The target, an eCIS core domain-containing protein from Bacteroidales: MKEEGGAAAYTRGEVVCLGEGLLKKVNTKRLAKLLAHELFHVMTRNNIDFRKSMYKIIGFSILDKEIKFSDDVTERFISNPDVNHYDSYAMLSVDGKQQPCTMVICSDRDYAGGSFFDYVHIGLVPLDDKFSPVMKDGKMLMYKLDDASDFYDKVGRNTGYVINPEECLADNFSIALCGDVKELPNPEIINEIVSTIRNFNVD

The starting nanobody: QVQLQESGGGLVQAGGSLRLSCAASGSIDDFDSVGWYRQAPGKQREFVAISFAYGIYSAGSVKGRFTISRDNAKNTVYLQMNSLEPEDTAVYYCNVWVGGKQYWGQGTQVTVSA

The two are predicted to dock like this:
């Protein structure tokens, strides 16, 4: 019951942990959505076929190994230990062509105030034919989300939490299980999640 | 108003460890986020680590070495700093967001000698 953790709700292997104070102040519906979100991380961590099926819904593919970045580049990455995998990509339209891109969260500036989300950037890193970061003049290429004309066509707009495919899917999964699906921008993503779950369980 | 008091700073040899504490007036369960920032002499403040309801994020420069945690019963936020390097020398600030406002502690000095 008395456990130190990094967040109010988080996962440890196959266990979802909730802070005591959080349990006292959330209503049942919000708690169910929170649990569904964390359950998604447990499921993707422990079942690669499930993870592949879910990522495909938003146009992402899973590689057999981690993408390798140089140490000087990774110093600028912002890490999340629950979702810190660099093994996925989507085919995105950047620089006038469809190319495989992986998502990173980084900062390339000092803190000038504001919220955390004003401080960090989501980067799209194109990959070469060996799925390594494309380099130009000794520097890793990186595009902004707005440079990919089809990014939101793939991930949809049901959630603003699109910092990586894992979190985007976790939110959509929580909506599919516990949320109000009326008037969503992309109900087709919810329908695909539900269909995937049903087919996965009955096979 | 939220009051924050950092402690646990000091002088430590390279490779050593320190644990910073930030005591908050009020329940840290009610905060939107709790976090740590630092400012070295002659430099701008920089992000170290932040904790949200169901997510944490850390700067790449401290990945694997620094861990943010909280003890809600004690209304205290921690920063466990391991494998300290001289480049970690800075004043460390506790930061919280609640109700759309941010609050800062006065800072605690960490000095890492070679």
């Amino acid at each position: 019951m008395k456990e130190e953790g990094g967040a109010a709700a988080y996962t440890r292997g196959e266990v979802v942990c909730l802070g005591e104070g959080l349990l006292k102040k959330v209503n049942t519906k919000r708690l169910a959505k929170l649990l569904a979100h964390e359950l998604f991380h447990v499921m993707t961590r422990n079942n690669i076929d499930f993870r592949k099926s879910m990522y495909k819904i938003i146009g992402f593919s899973i590689l057999d190994k981690e993408i390798k970045f140089s140490d000087d580049v990774t110093e600028r990455f912002i890490s999340n230990p629950d979702v810190n995998h660099y093994d996925s990509y989507a085919m995105l339209s950047v620089d006038g062509k469809q190319q495989p891109c992986t998502m990173v969260i980084c900062s390339d500036r000092d803190y000038a105030g504001g919220s955390f989300f004003d401080y960090v950037h989501i980067g799209l890193v194109p990959l070469d034919d060996k799925f390594s970061p494309v380099m130009k003049d000794g520097k890793m290429l990186m595009y902004k989300l707005d440079d990919a004309s089809d990014f939101y066509d793939k991930v949809g707009r049901n959630t603003g939490y699109v910092i990586n495919p894992e979190e985007c899917l976790a939110d959509n999964f929580s909506i599919a299980l516990c949320g109000d699906v009326k008037e969503l921008p992309n109900p087709e993503i919810i329908n695909e999640i539900v269909s995937t779950i049903r087919n996965f369980n009955v096979d | 108003q939220v009051q924050l008091q950092e402690s646990g700073g000091g002088l430590v040899q390279a490779g050593g460890s320190l644990r910073l504490s930030c005591a908050a007036s009020g329940s840290i369960d009610d905060f939107d986020s709790v976090g740590w920032y630092r400012q070295a002499p002659g430099k701008q403040r920089e992000f170290v680590a932040i904790s949200f309801a169901y997510g944490i994020y850390s700067a790449g420069s401290v990945k694997g070495r620094f861990t943010i945690s909280r003890d809600n019963a004690k209304n205290t936020v921690y920063l466990q700093m391991n494998s300290l390097e001289p480049e970690d020398t800075a004043v460390y600030y506790c930061n919280v967001w609640v109700g759309g406002k941010q609050y800062w502690g006065q800072g605690t000095q960490v000095t890492v000698s070679a």

Residues were numbered sequentially along each chain, without an antibody numbering scheme. The site combined the target's N-terminal segment, a loop around Ile78 to Pro81, an aromatic patch at Phe116 and Phe117, and helices bearing Lys25 and Leu34. The nanobody met it largely through CDR2 and the framework, with CDR1 and CDR3 also contributing. All structures and binding effects described here were predicted by computation, not measured in a laboratory.

## Mutant 1: Positions 56 and 57

Changing Ile56 to Pro and Tyr57 to His in CDR2 made the modelled interface deteriorate sharply, and no reliable pose emerged. Ile56 had rested on the target's Gly6, Ala7 and Pro81. Tyr57 had lain against target Ile78, Asn80, Phe116 and Ile163 while hydrogen bonding to Tyr161. A smaller, more polar histidine might have filled that space poorly, though proline could also have strained the loop.

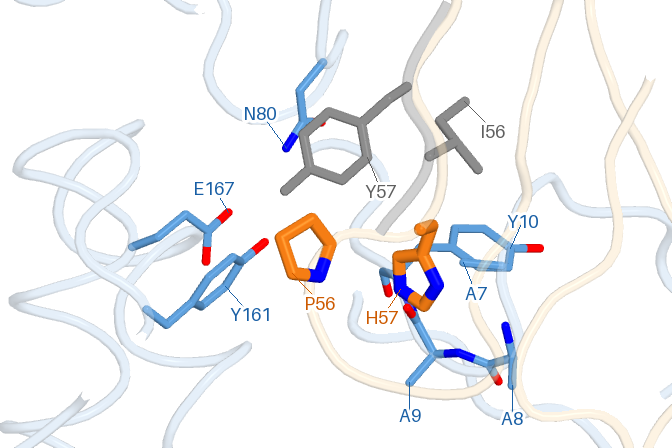
Ile56 to Pro and Tyr57 to His, overlaid on the earlier pose near target Ala7, Asn80 and Tyr161, with old side chains gray, new ones orange and target residues blue. Each close-up shows one of several predicted models, with close polar atoms joined by dashes; the text counts only contacts that most of the models share.

## Mutant 2: Positions 30 and 51

With Asp30 to Met in CDR1 and Ser51 to Leu in CDR2, the modelled interface deteriorated. Asp30 had formed a salt bridge with target Lys25, and Ser51 a hydrogen bond to the backbone of target Gly6. Neither hydrophobic replacement could supply those bonds, and the mutant could not be placed with confidence.

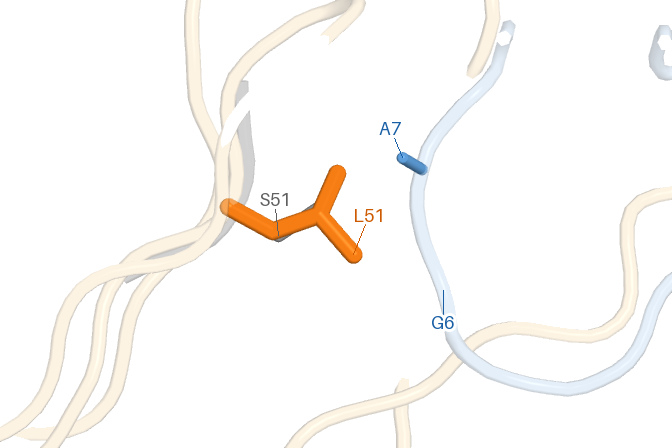
Ser51 to Leu beside target Gly6 and Ala7.

## Mutant 3: Positions 52 and 54

A large deterioration of the modelled interface followed Phe52 to Tyr and Tyr54 to Glu, leaving the pose uncertain. These CDR2 rings had covered the target's Phe116 and Phe117, and its Leu34, respectively. Adding a hydroxyl and a negative charge to such greasy contacts may have been costly.

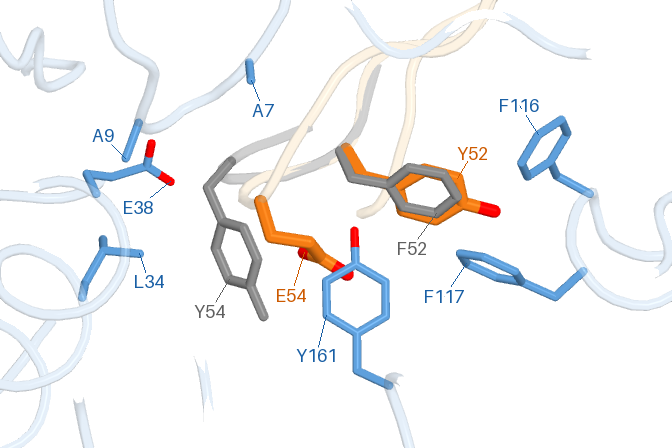
Phe52 to Tyr and Tyr54 to Glu near target Leu34, Glu38, Phe116 and Phe117.

## Mutant 4: Position 52

Phe52 to Met alone improved the modelled interface and gave a new working design. Methionine kept the contacts with target Phe116 and Phe117, and its flexible chain perhaps fitted between them more easily than a rigid ring. In CDR1, Asp29 gained a hydrogen bond to the backbone of target Gly21.

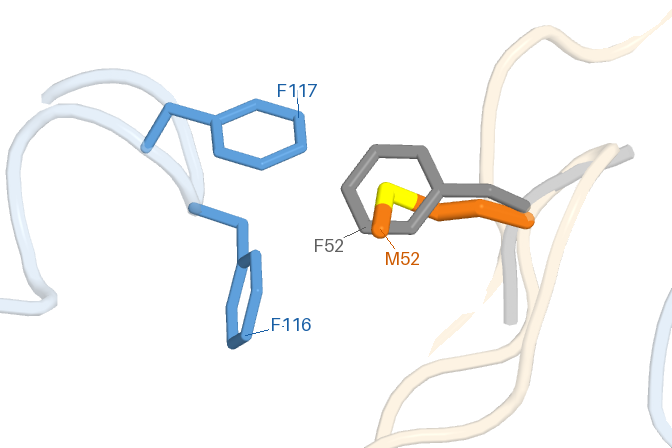
Phe52 to Met with target Phe116 and Phe117.

## Mutant 5: Positions 54 and 58

The modelled interface improved with Tyr54 to Phe and Ser58 to Phe, and both were kept. Residue 54 shifted from the target's Leu34 and His37 to Phe117 and Tyr161. Residue 58 retained its backbone hydrogen bond with target Ser79 and now also leaned on Pro81, a common pairing for an aromatic ring. Either could have helped. Framework Arg70 gained a bond to the target's Gly6 backbone, while Asp29 lost its bond to Gly21.

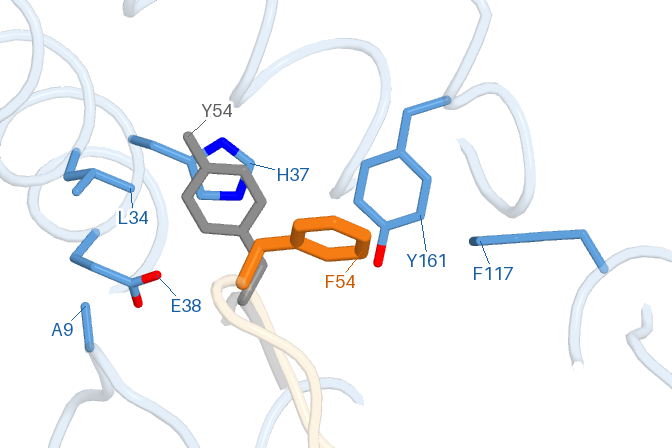
Tyr54 to Phe among target Leu34, His37, Phe117 and Tyr161.

## Mutant 6: Positions 29 and 57

Asp29 to Ser with Tyr57 to Trp left the modelled interface about the same, so neither was adopted. Ser29 only grazed target Lys25, giving up a backbone hydrogen bond there and contact with Gly21. Trp57 lost the bond to target Tyr161 but preserved the tyrosine's packing and added Ser79, suggesting that a large ring mattered more than the hydroxyl.

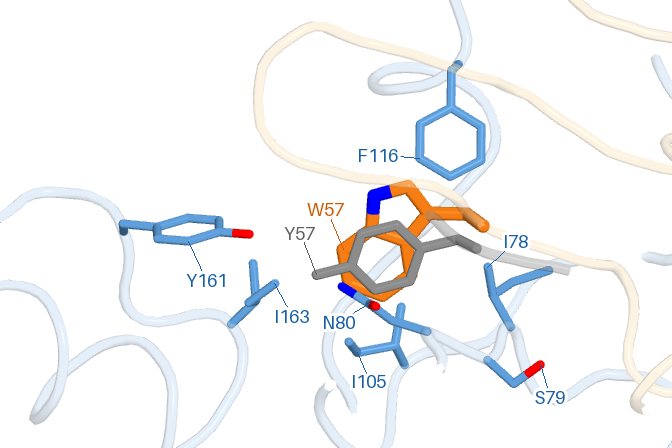
Tyr57 to Trp near target Ile78, Ser79, Phe116 and Tyr161.

## Mutant 7: Position 30

Asp30 to Thr made no appreciable difference to the modelled interface and was dropped. Both the salt bridge to target Lys25 and Asp29's backbone bond to that lysine disappeared. The salt bridge therefore seemed dispensable, which cast suspicion on Leu51 in mutant 2.

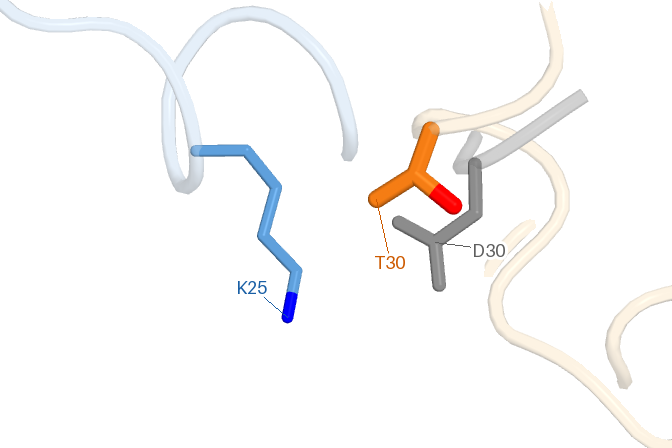
Asp30 to Thr beside target Lys25.

## Mutant 8: Positions 30 and 57

After Asp30 to Glu and Tyr57 to Arg, the modelled interface deteriorated severely, with no dependable pose. Glutamate preserved the charge at a position that had tolerated threonine. Arginine was thus the likelier cause, since it put a charge where a ring had met the target's hydrophobic Ile78, Phe116 and Ile163.

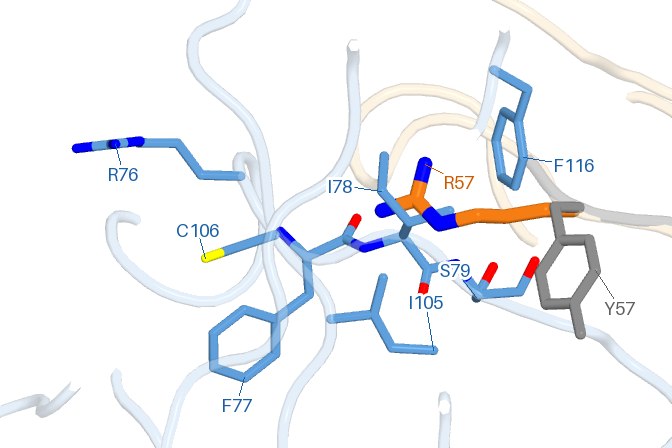
Tyr57 to Arg, overlaid on the earlier pose near target Ile78, Ser79 and Phe116.

## Mutant 9: Positions 53 and 56

Ala53 to Glu with Ile56 to Pro improved the modelled interface, and this mutant became the working design. Ala53 had offered only backbone hydrogen bonding, to target Ala9. Glu53 bonded to the Ala8 backbone instead, touched Leu34 and formed a salt bridge with Arg30, a plausible source of the gain. Pro56 stayed on target Gly6 and Pro81 but left Ala7. Its acceptance here pointed to His57 as the problem in mutant 1.

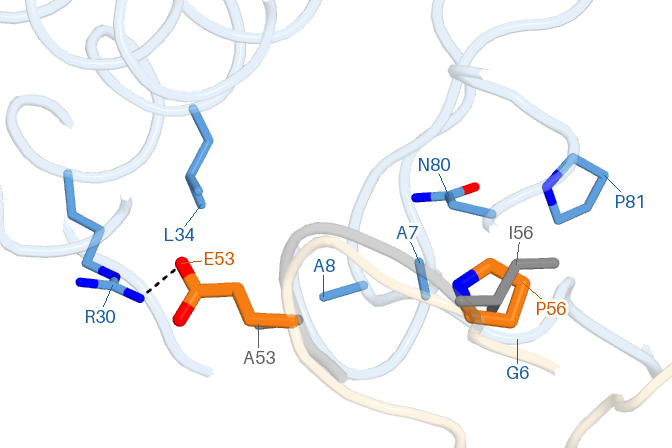
Ala53 to Glu and Ile56 to Pro with target Gly6, Arg30, Leu34 and Pro81.

## Mutant 10: Positions 52 and 53

The modelled interface deteriorated markedly with Met52 to His and Glu53 to Ile. His52 still touched target Phe117 but lost Phe116 and a backbone bond with Gly6. Ile53, unable to form a salt bridge, merely brushed target Ala8 and Arg30. The pair put a polar group on a hydrophobic patch and a hydrophobic group beside a charge, and either mismatch could have hurt.

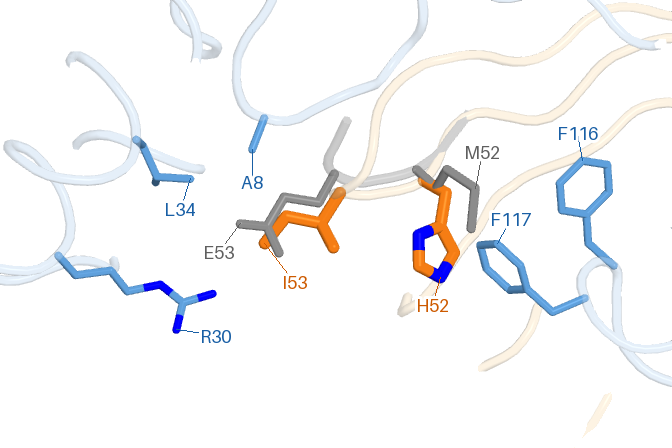
Met52 to His and Glu53 to Ile near target Arg30, Phe116 and Phe117.

## Mutant 11: Positions 53 and 57

Combining Glu53 to Ala with Tyr57 to Leu caused a steep deterioration of the modelled interface, and no trustworthy pose remained. Alanine could not pair with target Arg30, but earlier designs had docked with Ala53. Leucine was therefore more suspect, implying that hydrophobicity at 57 was insufficient without a broad ring.

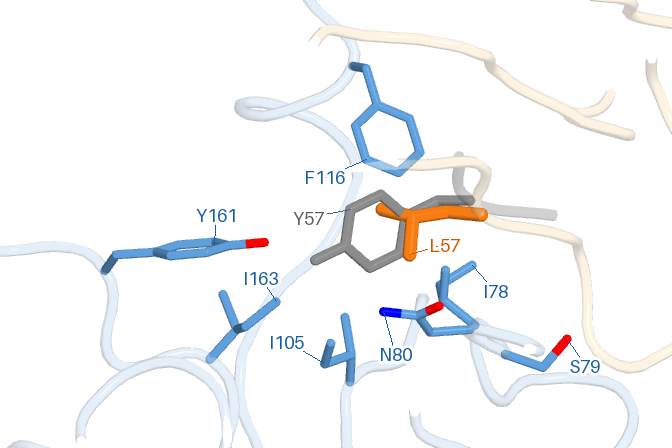
Tyr57 to Leu among target Ile78, Phe116, Tyr161 and Ile163.

## Mutant 12: Positions 29, 54, 59 and 97

Asp29 to Glu, Phe54 to Arg, Ala59 to Gly and Trp97 to Ile together improved the modelled interface, and all were carried forward. The longer Glu29 reached a salt bridge with target Lys24 while keeping a backbone bond to Lys25. Phe54 had by then been lying against target Leu34, His37 and Tyr161. Arg54 stayed on Tyr161, made a backbone hydrogen bond to it and paired with Asp171.

Gly59, like alanine, scarcely met target Phe77 and Ile78. In CDR3, Ile97 kept target Ser115 but let go of Gly114. The new charge pairs offered a reasonable explanation, although no substitution was tested alone.

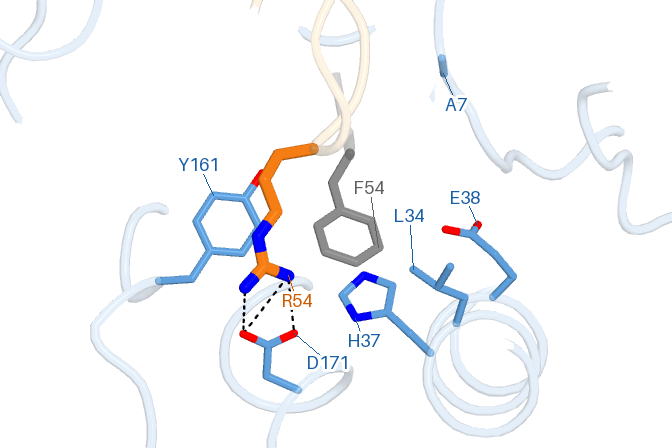
Phe54 to Arg near target His37, Tyr161 and Asp171.

## Mutant 13: Positions 50 and 54

With Ile50 to Ala and Arg54 to Trp, the modelled interface deteriorated greatly. Shortening residue 50 removed its contact with target Phe116. Trp54 covered target Leu34, His37 and Tyr161 but gave up the Asp171 salt bridge and the backbone bond to Tyr161. The added packing apparently could not offset the combined losses.

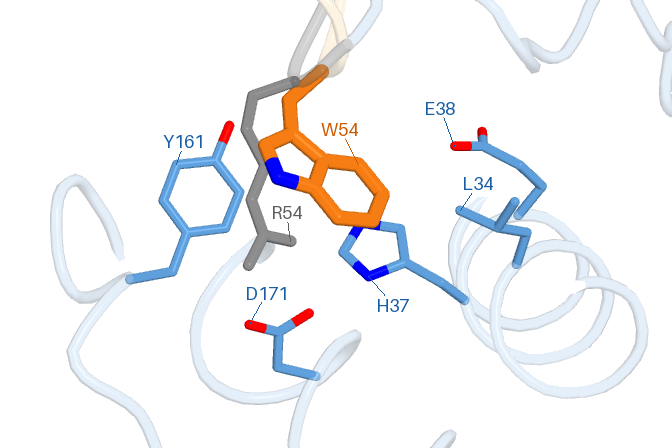
Arg54 to Trp with target Leu34, His37, Tyr161 and Asp171.

## Mutant 14: Positions 53, 54, 58 and 97

Glu53 to Asp, Arg54 to Phe, Phe58 to Ile and Ile97 to Lys made the modelled interface deteriorate sharply. Asp53 kept the charge but lost the salt bridge to target Arg30, probably for lack of reach. Phe54 returned to target Leu34 and His37, abandoning Asp171. Ile58 preserved the contacts with target Ser79 and Pro81, while Lys97 hardly touched Ser115. The broken charge pairs were the most evident costs.

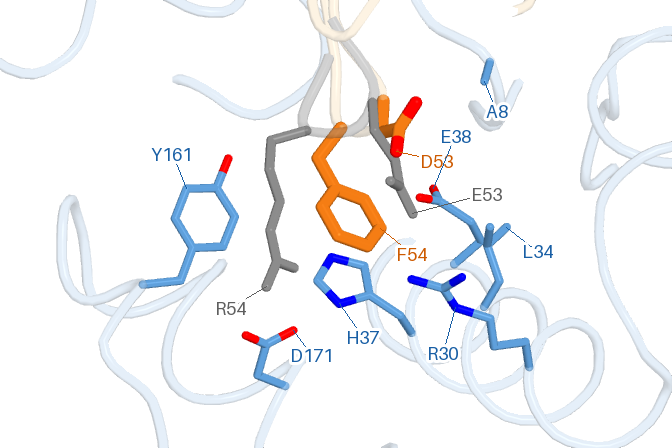
Glu53 to Asp and Arg54 to Phe near target Arg30, Leu34 and Asp171.

## Mutant 15: Positions 56, 58, 59 and 100

The modelled interface deteriorated with Pro56 to Ile, Phe58 to Tyr, Gly59 to Ala and Gly100 to Lys. Ile56 kept target Gly5 but exchanged Pro81 for Ala7. Contacts at 58 and 59 were unchanged, and CDR3 residue 100 had no lasting target contact in either form. These small differences did not clearly explain the result.

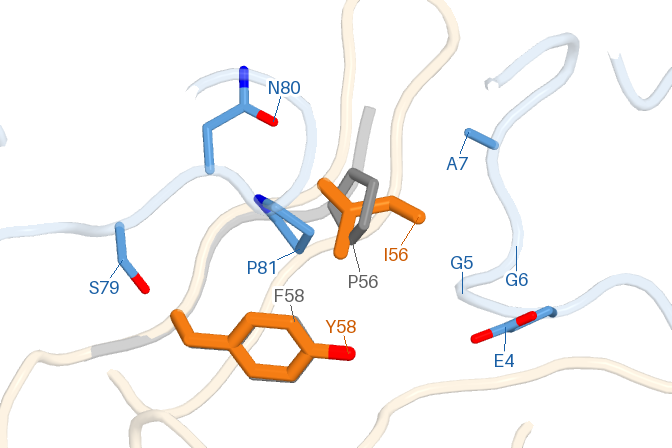
Pro56 to Ile and Phe58 to Tyr beside target Gly5, Ala7, Ser79 and Pro81.

## Mutant 16: Positions 54 and 56

Arg54 to Ser with Pro56 to Tyr brought a large deterioration of the modelled interface. Ser54 maintained the interactions with target Tyr161 but could not pair with Asp171. Tyr56 kept target Gly5 and Pro81 and added Ala7. The missing salt bridge may have been responsible, as may the loss of proline's restraint on the loop.

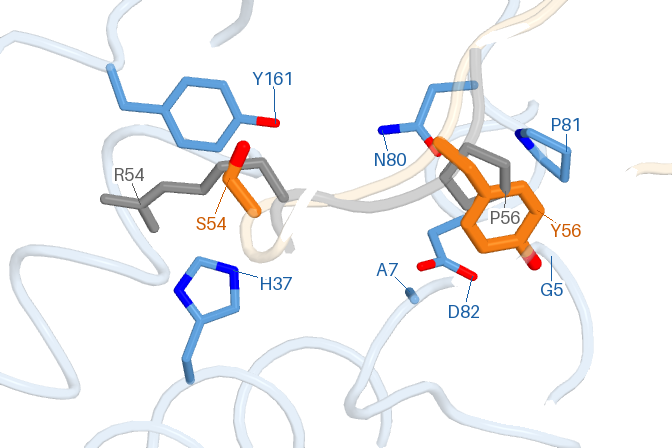
Arg54 to Ser and Pro56 to Tyr near target Gly5, Pro81 and Tyr161.

Mutant 12 was the best overall, with a confidently modelled interface far improved over the start. It carried Glu29, Met52, Glu53, Arg54, Pro56, Phe58, Gly59 and Ile97.

Its sequence: QVQLQESGGGLVQAGGSLRLSCAASGSIEDFDSVGWYRQAPGKQREFVAISMERGPYFGGSVKGRFTISRDNAKNTVYLQMNSLEPEDTAVYYCNVIVGGKQYWGQGTQVTVSA

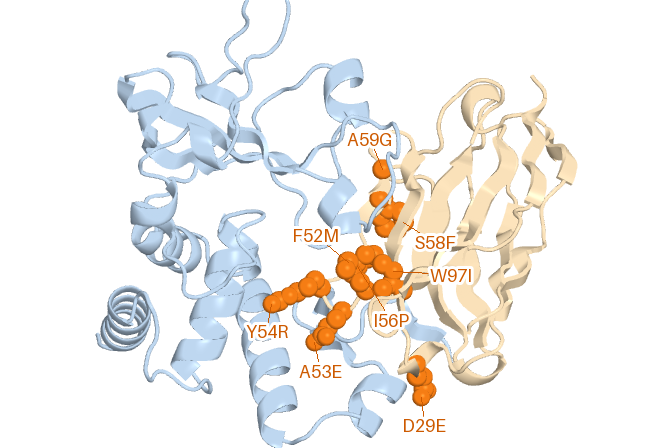
The final complex, with the target pale blue, the nanobody pale orange and side chains that differed from the start as orange spheres.

For this target, the predictions favored an interface carried by CDR2, with framework Phe47 on the target's aromatic patch and Tyr37 and Trp104 on its Tyr111. At the hydrophobic center, the preferred binder had a large aromatic ring at 57, methionine at 52 and isoleucine at 50, all against target Phe116, with Pro56 and Phe58 on target Pro81. Around it, long charged side chains met opposite charges: Glu53 with target Arg30, Arg54 with Asp171 and Glu29 with Lys24. Binder position 30 appeared less demanding.

The predictions argued against histidine, arginine or leucine at 57, polar rings at 52, bulk at 51, a shortened side chain at 50, and giving up the salt bridges at 53 and 54. Because those substitutions all came in combinations, their individual costs remained inferences.